Q: A phenylalanine sits on a loop of the target, beside helices studded with charged side chains. How does a 66-residue minibinder meet this site on the probable endoribonuclease HigB1 of Mycobacterium tuberculosis?

The target is: MPPPDPAAMGTWKFFRASVDGRPVFKKEFDKLPDQARAALIVLMQRYLVGDLAAGSIKPIRGDILELRWHEANNHFRVLFFRWGQHPVALTAFYKNQQKTPKTKIETALDRQKIWKRAFGDTPPI

The starting binder is: EESREEKLERGYEELKKAILEKIKEFEERRKAAGINDPDDKLSDEQFERVFRFAPKMMAEIIRAAA

In silico complex, binder last:
Amino acid sequence: MPPPDPAAMGTWKFFRASVDGRPVFKKEFDKLPDQARAALIVLMQRYLVGDLAAGSIKPIRGDILELRWHEANNHFRVLFFRWGQHPVALTAFYKNQQKTPKTKIETALDRQKIWKRAFGDTPPI
Amino acid sequence: EESREEKLERGYEELKKAILEKIKEFEERRKAAGINDPDDKLSDEQFERVFRFAPKMMAEIIRAAA
Repeated sequence: MPPPDPAAMGTWKFFRASVDGRPVFKKEFDKLPDQARAALIVLMQRYLVGDLAAGSIKPIRGDILELRWHEANNHFRVLFFRWGQHPVALTAFYKNQQKTPKTKIETALDRQKIWKRAFGDTPPI
Repeated sequence: EESREEKLERGYEELKKAILEKIKEFEERRKAAGINDPDDKLSDEQFERVFRFAPKMMAEIIRAAA
């Protein structure tokens, strides 16, 4: 794989409802176990350089993408969307097979709308 | 002889370990400062530093595997 083009790379953004808002994504991410947080950070960086294994990302609904990691039967997810060159991490959670993923998808869709209202439909020039 | 893909996999495992060690280091600093909130394990500054640290190592991994 060729080295990434620095001019084409974005950086991860993390959901909050406004410029001075609470760090909503960070607090959700902090709740995850240390191993899951480290693994997801590696996958998030691999996303930026275009070196993710098949199955690590799944389109969910609309523009929402799901970054996926598991250890044994413990499944961990980050929902995000592309905001120009920048992926914006909207929510992080432990997937319980008995919980409805619809609730998490709706949260991500709502947060995407909030983000665009607060920061614009596309990143500033 | 290790393939490029095998070098990358080994590098990503090393990156995960380094990130985990950094997370633990930062959490211990917060505990030493008297901050023990299970829903706020890293400061905002520490959180961003962990994400800034990872790209430096990622570039090294890609270069070393070339």

A: Its first helix lies along the target from Asp34 to Asp51, its loop meets target Lys26, Asp30 and Lys31, and its second helix covers that phenylalanine, Phe14. Every structure and binding outcome here comes from computation, not measurement. Each step alters the best binder so far, called the reference.

Q: How would aspartate in place of Glu48 change the interaction with the target?

A: It likely wouldn't, by prediction, so the reference stays. Neither acid makes steady contact with the target from this second-helix position.

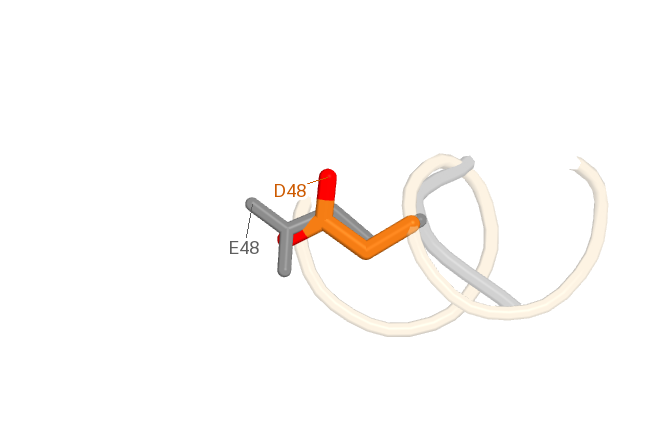
Aspartate in place of Glu48, with the old side chain gray and the new one orange; target residues, blue in close-ups, are too distant to appear. Each close-up shows one of several predicted models, with close polar atoms joined by dashes; a bond that most other predictions lack is treated as absent in the text.

Q: What do glutamine in place of Lys16, leucine in place of Ile23 and alanine in place of Arg30 do to affinity?

A: They lower predicted affinity. Along the first helix, Gln16 keeps target Ala38 and Ala39 and adds Val42, Leu23 keeps target Arg37 and adds Ala38, and position 30 stays out of contact. These contacts don't explain the loss.

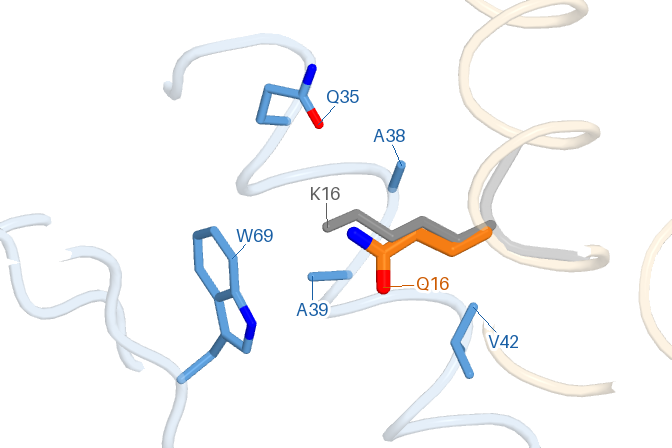
Glutamine in place of Lys16, with target Ala38, Ala39 and Val42.

Q: Would a variant with valine in place of Tyr12, serine in place of Leu20 and histidine in place of Met58 bind less well than the reference?

A: Yes, less well, as modelled. Tyr12 rests against target Arg46 and hydrogen-bonds to Asp51, whereas valine only grazes the surface. Ser20 likewise loosens contact with target Asp34. His58 gains hydrogen bonds to target Gln45 and Asp51 but leaves Val49. Lost packing may outweigh the new bonds.

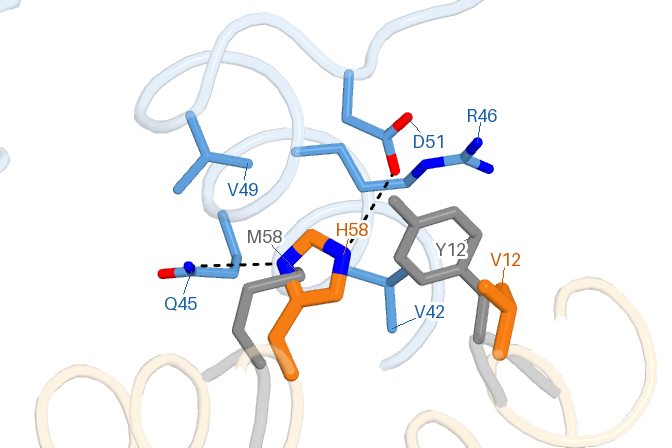
Histidine in place of Met58 and valine in place of Tyr12, with target Gln45, Arg46 and Asp51.

Q: Does glycine in place of Ala59 tend to improve or spoil binding?

A: It seems to do neither in the prediction, and is not kept. Glycine generally destabilizes helices, but neither residue here has a steady target partner.

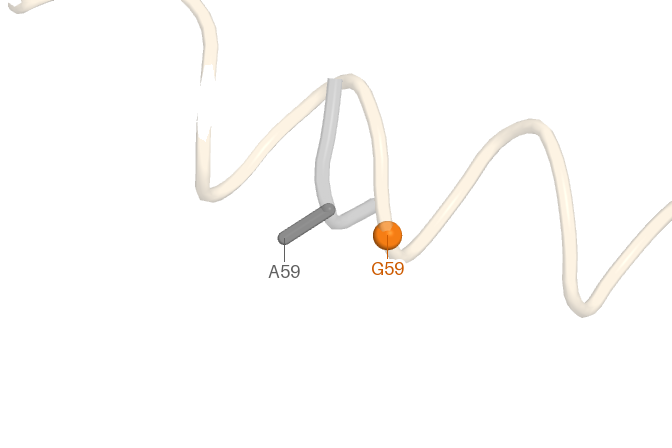
Glycine in place of Ala59, with no target residue near enough to draw.

Q: How would arginine in place of Pro38 and tyrosine in place of Lys41 change the interaction?

A: They would be expected to weaken it. In the binder's loop, Lys41 forms backbone-mediated hydrogen bonds with target Asp30, while tyrosine merely leans against it. Arg38 loses proline's faint contact. The loop may be less well anchored, though neither substitution is tested alone.

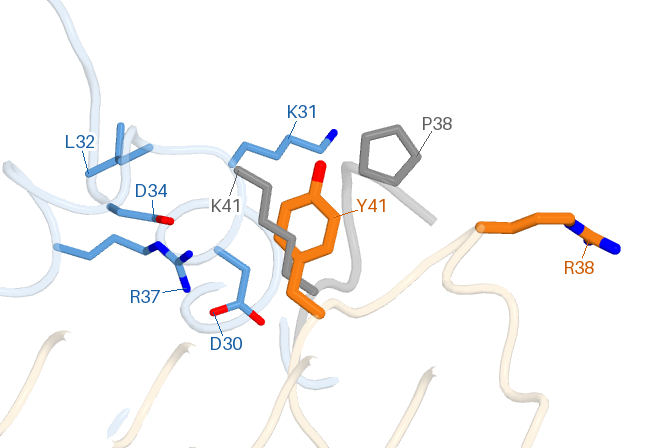
Tyrosine in place of Lys41 and arginine in place of Pro38, with target Asp30, Lys31 and Arg37.

Q: What do tyrosine in place of Asp39 and glutamate in place of Leu42 do to affinity?

A: They lower it in the model. Position 39 moves from target Lys31 to Lys27, and position 42 loses its backbone hydrogen bonds to target Lys26 and Asp30. Binder Asp40 also loses its salt bridge to target Lys26, suggesting that the whole loop settles differently.

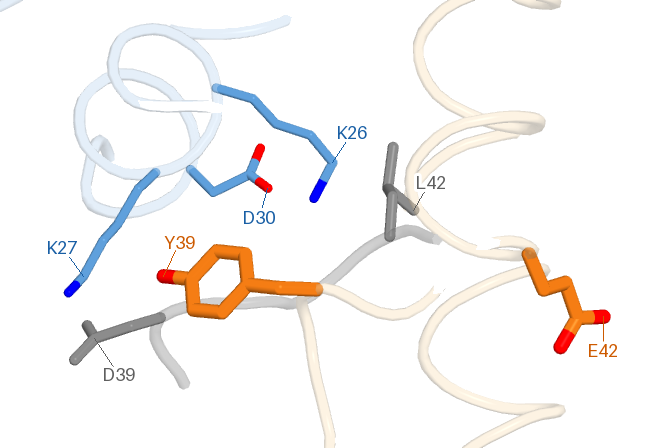
Tyrosine in place of Asp39 and glutamate in place of Leu42, the old binder overlaid on the new pose, with target Lys26, Lys27 and Asp30.

Q: Would the variant with phenylalanine in place of Leu15 bind less well than the reference?

A: No, about as well by prediction, so leucine stays. The ring keeps target Val42 and reaches Gln45, so this first-helix position appears to accept bulk without rewarding it.

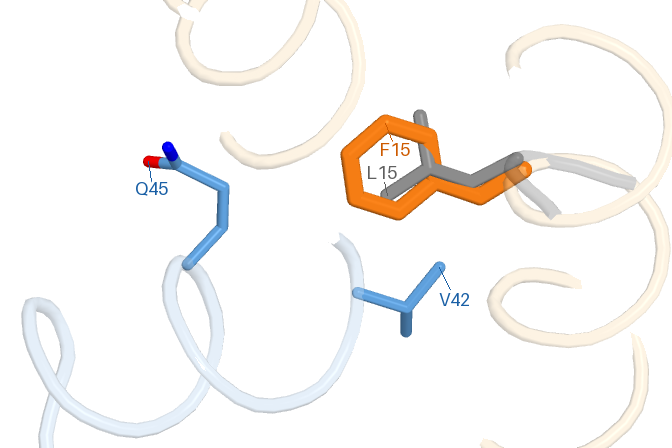
Phenylalanine in place of Leu15, with target Val42 and Gln45.

Q: Does glutamate in place of Asp39 tend to improve or spoil binding?

A: It tends to improve predicted binding, and this variant becomes the reference. Aspartate only rests against target Lys31, while glutamate also forms a salt bridge with it. The extra methylene plausibly brings the same charge within reach. Nearby, binder Lys41 gains a hydrogen bond to the backbone of target Leu32, and binder Asp44 a salt bridge to target Lys26.

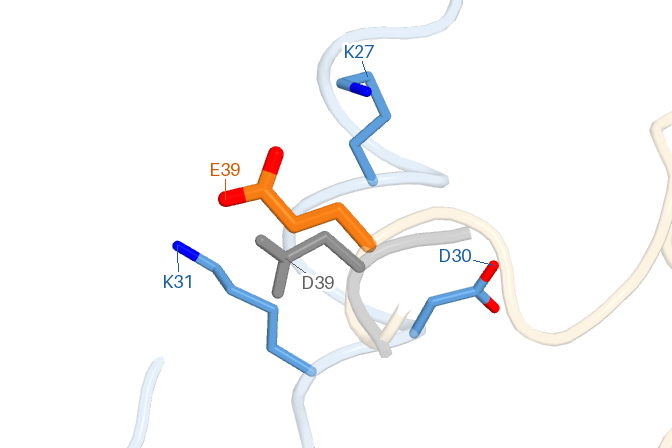
Glutamate in place of Asp39, with target Lys27, Asp30 and Lys31.

Q: How would asparagine in place of Leu20 and tyrosine in place of Phe47 change the interaction?

A: They would strengthen it slightly, as computed, and both enter the reference. Asn20 touches target Asp34 and Ala38 as leucine does. Tyr47, on the second helix, stays against target Phe14, Lys26 and Phe29, leaves Phe25, and adds hydrogen bonds to Asp30 and Arg37. Its hydroxyl may help, but the substitutions are not separated.

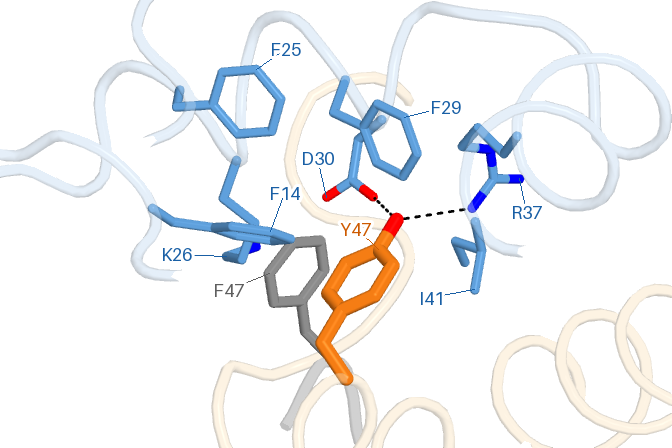
Tyrosine in place of Phe47, with target Phe14, Phe29, Asp30 and Arg37.

Q: What does methionine in place of Ile19 do to affinity?

A: It lowers the computed affinity. From the first helix, isoleucine contacts target Ala38 and Ile41, whereas methionine keeps only Ala38. A compact, branched side chain probably fits this nonpolar patch better than a flexible one.

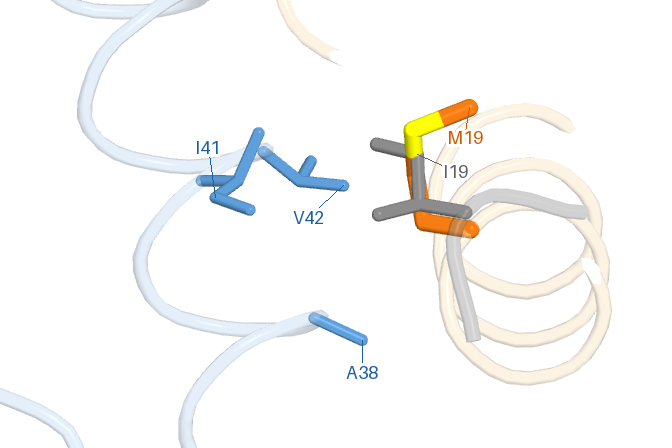
Methionine in place of Ile19, with target Ala38, Ile41 and Val42.

Q: Would a variant with aspartate in place of Tyr12, isoleucine in place of Phe51 and tyrosine in place of Ala54 bind less well?

A: Yes, far less well by prediction. No reliable bound arrangement emerges, so the new contacts are unknown. In the reference, Tyr12 hydrogen-bonds to target Asp51, Phe51 lies among target Trp12, Phe14, Ile41 and Met44, and Ala54 sits against target Gln45. Charge repulsion, lost packing and crowding are all possible.

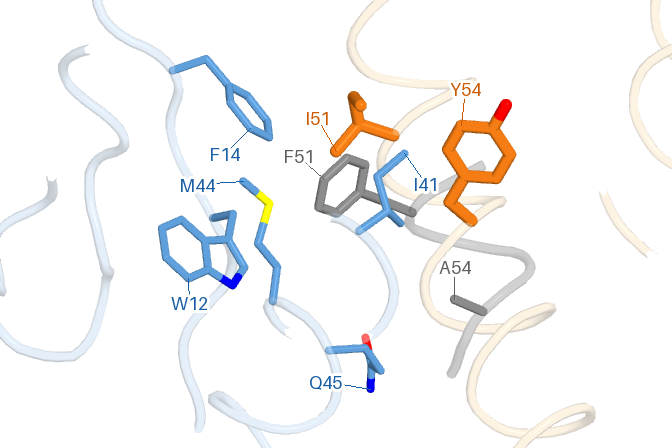
Isoleucine in place of Phe51 and tyrosine in place of Ala54, with target Phe14, Ile41 and Gln45.

Q: Do leucine in place of Ile23, aspartate in place of Glu39 and methionine in place of Phe51 tend to improve or spoil binding?

A: They seem to do neither in the model, and the reference stands. Leu23 keeps isoleucine's partners, Asp39 gives up salt bridges to target Lys27 and Lys31, and Met51 retains target Trp12, Ile41 and Met44 but not Phe14. Opposing effects could be cancelling.

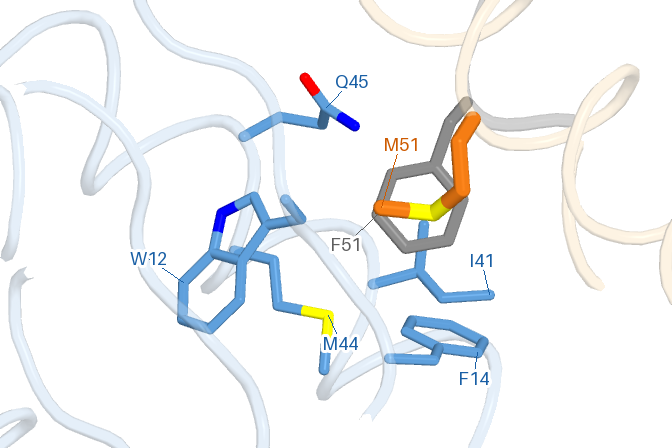
Methionine in place of Phe51, with target Trp12, Phe14, Ile41 and Met44.

Q: How would aspartate in place of Lys41 and phenylalanine in place of Ile62 change the interaction?

A: They are predicted to weaken it greatly. Phe62, late in the second helix, gains packing against target Pro3, Pro4 and Val49, but Asp41 loses lysine's hold on target Asp30. Placing an acid beside another acid may displace the loop, although the blame cannot be divided.

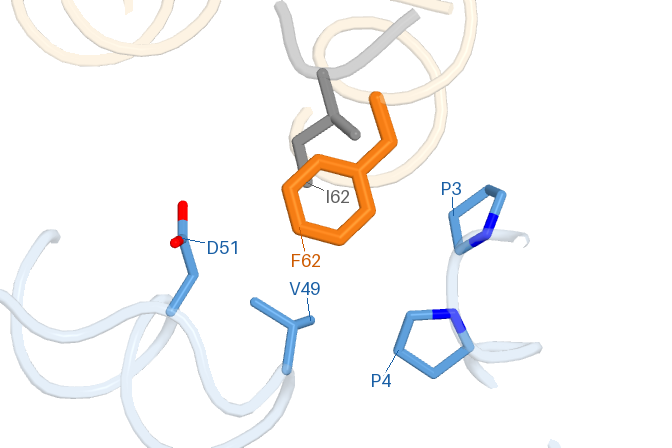
Phenylalanine in place of Ile62, with target Pro3, Pro4 and Val49.

Q: What do arginine in place of Glu27, arginine in place of Asp40 and histidine in place of Val50 do to affinity?

A: They lower predicted affinity sharply, and the binder can no longer be placed with confidence. In the reference, Glu27 pairs with target Arg37 and Asp40 with target Lys26, so the arginines could turn attraction into repulsion. Histidine also replaces a nonpolar neighbour of target Ile41.

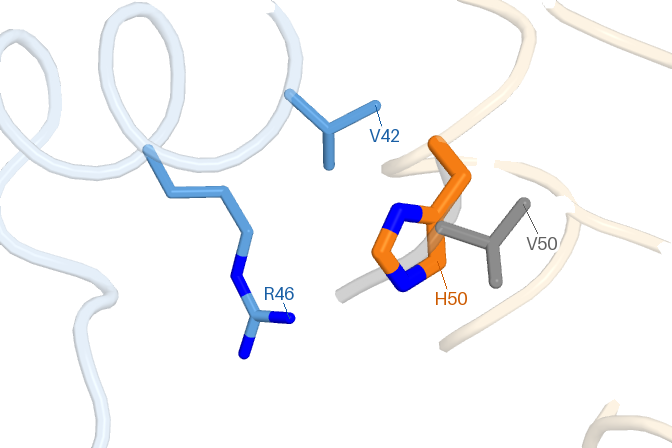
Histidine in place of Val50, the old binder overlaid on the new pose, with target Val42 and Arg46.

Q: Would a variant with leucine in place of Asn20, phenylalanine in place of Tyr47 and methionine in place of Phe51 bind less well?

A: No, it is predicted to bind slightly better, and becomes the reference. Positions 20 and 47 regain their starting residues, giving up tyrosine's hydrogen bonds, while binder Leu42 recovers its backbone bond to target Asp30. Met51 touches target Phe14 and Ile41, a smaller patch than the ring covers. It is the only difference from the earlier reference that introduced Glu39, so methionine appears helpful here, though its contacts don't show why.

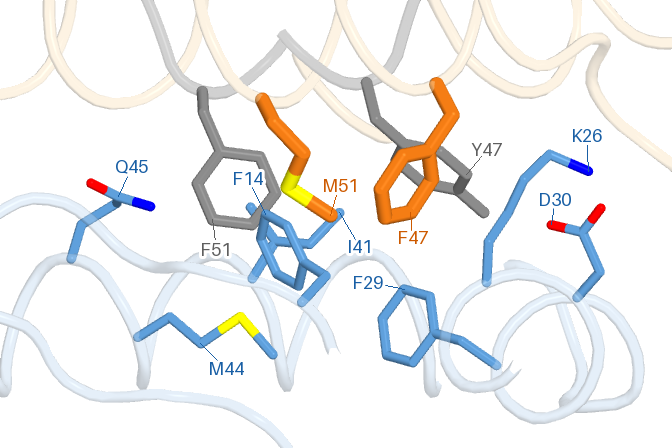
Phenylalanine in place of Tyr47 and methionine in place of Phe51, with target Phe14, Phe29 and Ile41.

Q: Do glutamate in place of Tyr12 and threonine in place of Met58 tend to improve or spoil binding?

A: They tend to spoil modelled binding severely. Glu12 forms a salt bridge with target Arg46 but loses the hydrogen bond to Asp51. Met58 lies across target Gln45, Arg46 and Val49, a surface the shorter threonine scarcely reaches. A new charge pair apparently cannot make up for these losses.

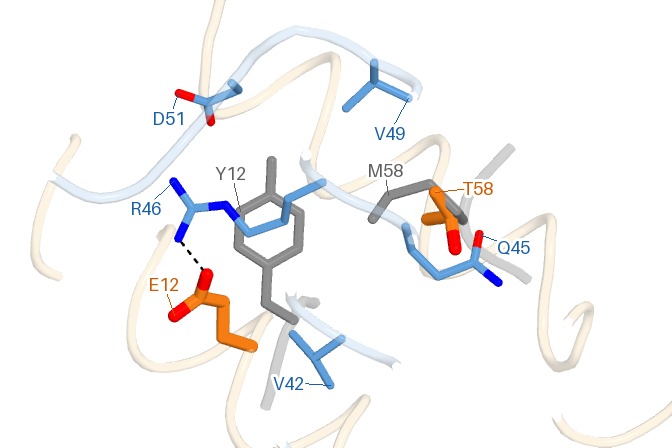
Glutamate in place of Tyr12 and threonine in place of Met58, with target Gln45, Arg46, Val49 and Asp51.

Q: How would aspartate in place of Glu39, glutamate in place of Asp40 and phenylalanine in place of Met51 change the interaction?

A: They would weaken it greatly, by prediction. Asp39 only brushes target Lys27 and Lys31, Glu40 keeps the salt bridge to target Lys26, and Phe51 adds target Met44. The variant undoes both retained substitutions, which may account for the drop without implicating Glu40.

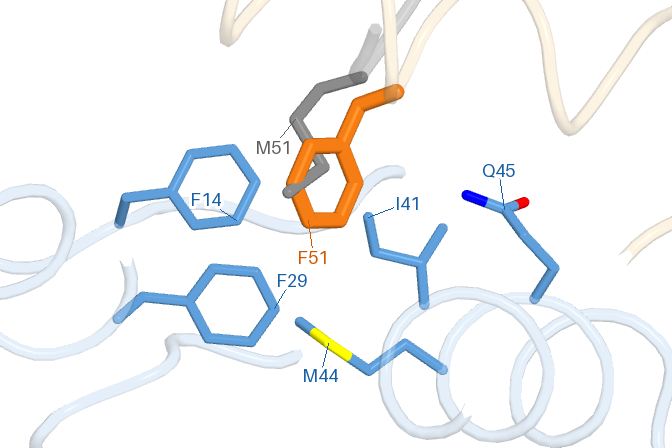
Phenylalanine in place of Met51, with target Phe14, Ile41 and Met44.

Q: What do histidine in place of Glu1, leucine in place of Ile23 and phenylalanine in place of Met51 do to affinity?

A: They lower the expected affinity. Position 1 has no steady partner either way, Leu23 adds target Ala38, and Phe51 adds target Met44 and a backbone hydrogen bond to Gln45. These gains leave the result unexplained, although binder Leu42 does lose its backbone bond to target Asp30.

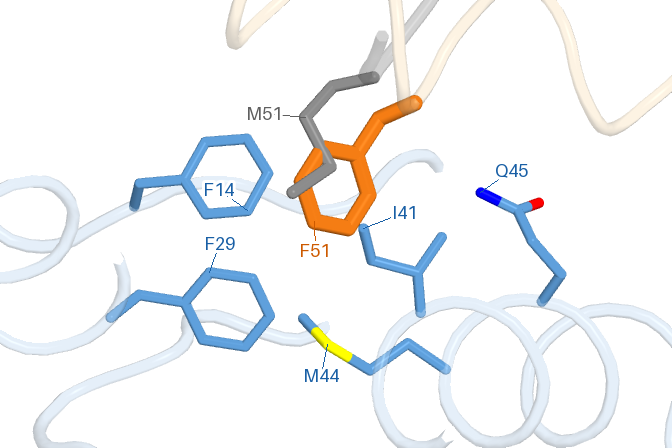
Phenylalanine in place of Met51, with target Phe14, Met44 and Gln45.

Q: Would a variant with tyrosine in place of Asp40 and tryptophan in place of Phe47 bind less well?

A: No, about as well in the model, so neither is kept. Tyr40 touches target Lys27, shedding both the salt bridge to Lys26 and the like-charge approach to Asp30. Trp47 keeps phenylalanine's partners and adds target Phe25, suggesting room for a larger ring.

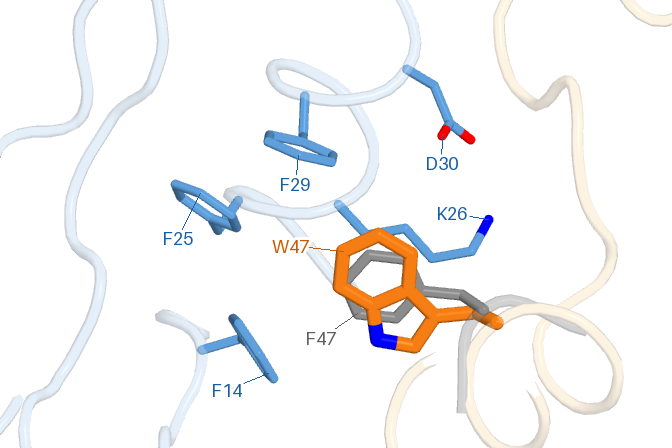
Tryptophan in place of Phe47, with target Phe14, Phe25, Lys26 and Phe29.

Q: Which design comes out best overall?

A: The one with glutamate in place of Asp39 and methionine in place of Phe51. It is predicted to bind far better than the start, with a confidently modelled interface.

Its sequence is: EESREEKLERGYEELKKAILEKIKEFEERRKAAGINDPEDKLSDEQFERVMRFAPKMMAEIIRAAA

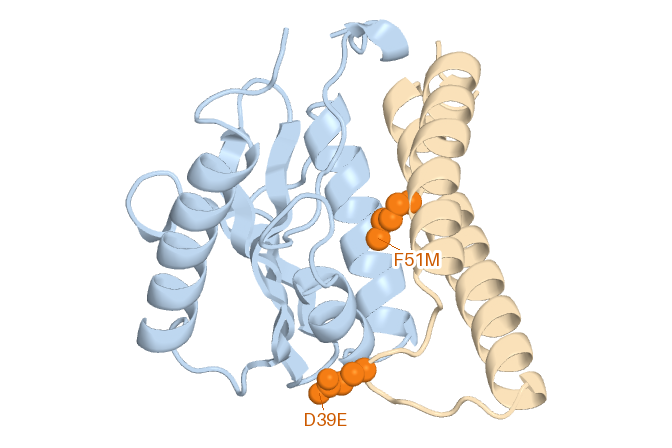
The final complex, target pale blue and binder pale orange, with the substituted Glu39 and Met51 as orange spheres.

Q: What does this target want from a binder?

A: The predictions favor a nonpolar centre: an aromatic ring at binder position 47 against target Phe14 and Phe29, methionine at 51 against target Phe14 and Ile41, and isoleucine at 19 against target Ala38 and Ile41. At one end, they favor binder Tyr12 and Met58 around target Arg46. At the other, they favor glutamate at 39 near target Lys31, an acid at 27 facing target Arg37, and binder Lys41 and Leu42 holding the loop against target Asp30.

They disfavor methionine at 19 and, on evidence from combined substitutions only, small or acidic residues at 12, replacing Met58, Lys41 or Leu42, and arginines at 27 and 40. Added contacts alone are a poor guide to predicted binding.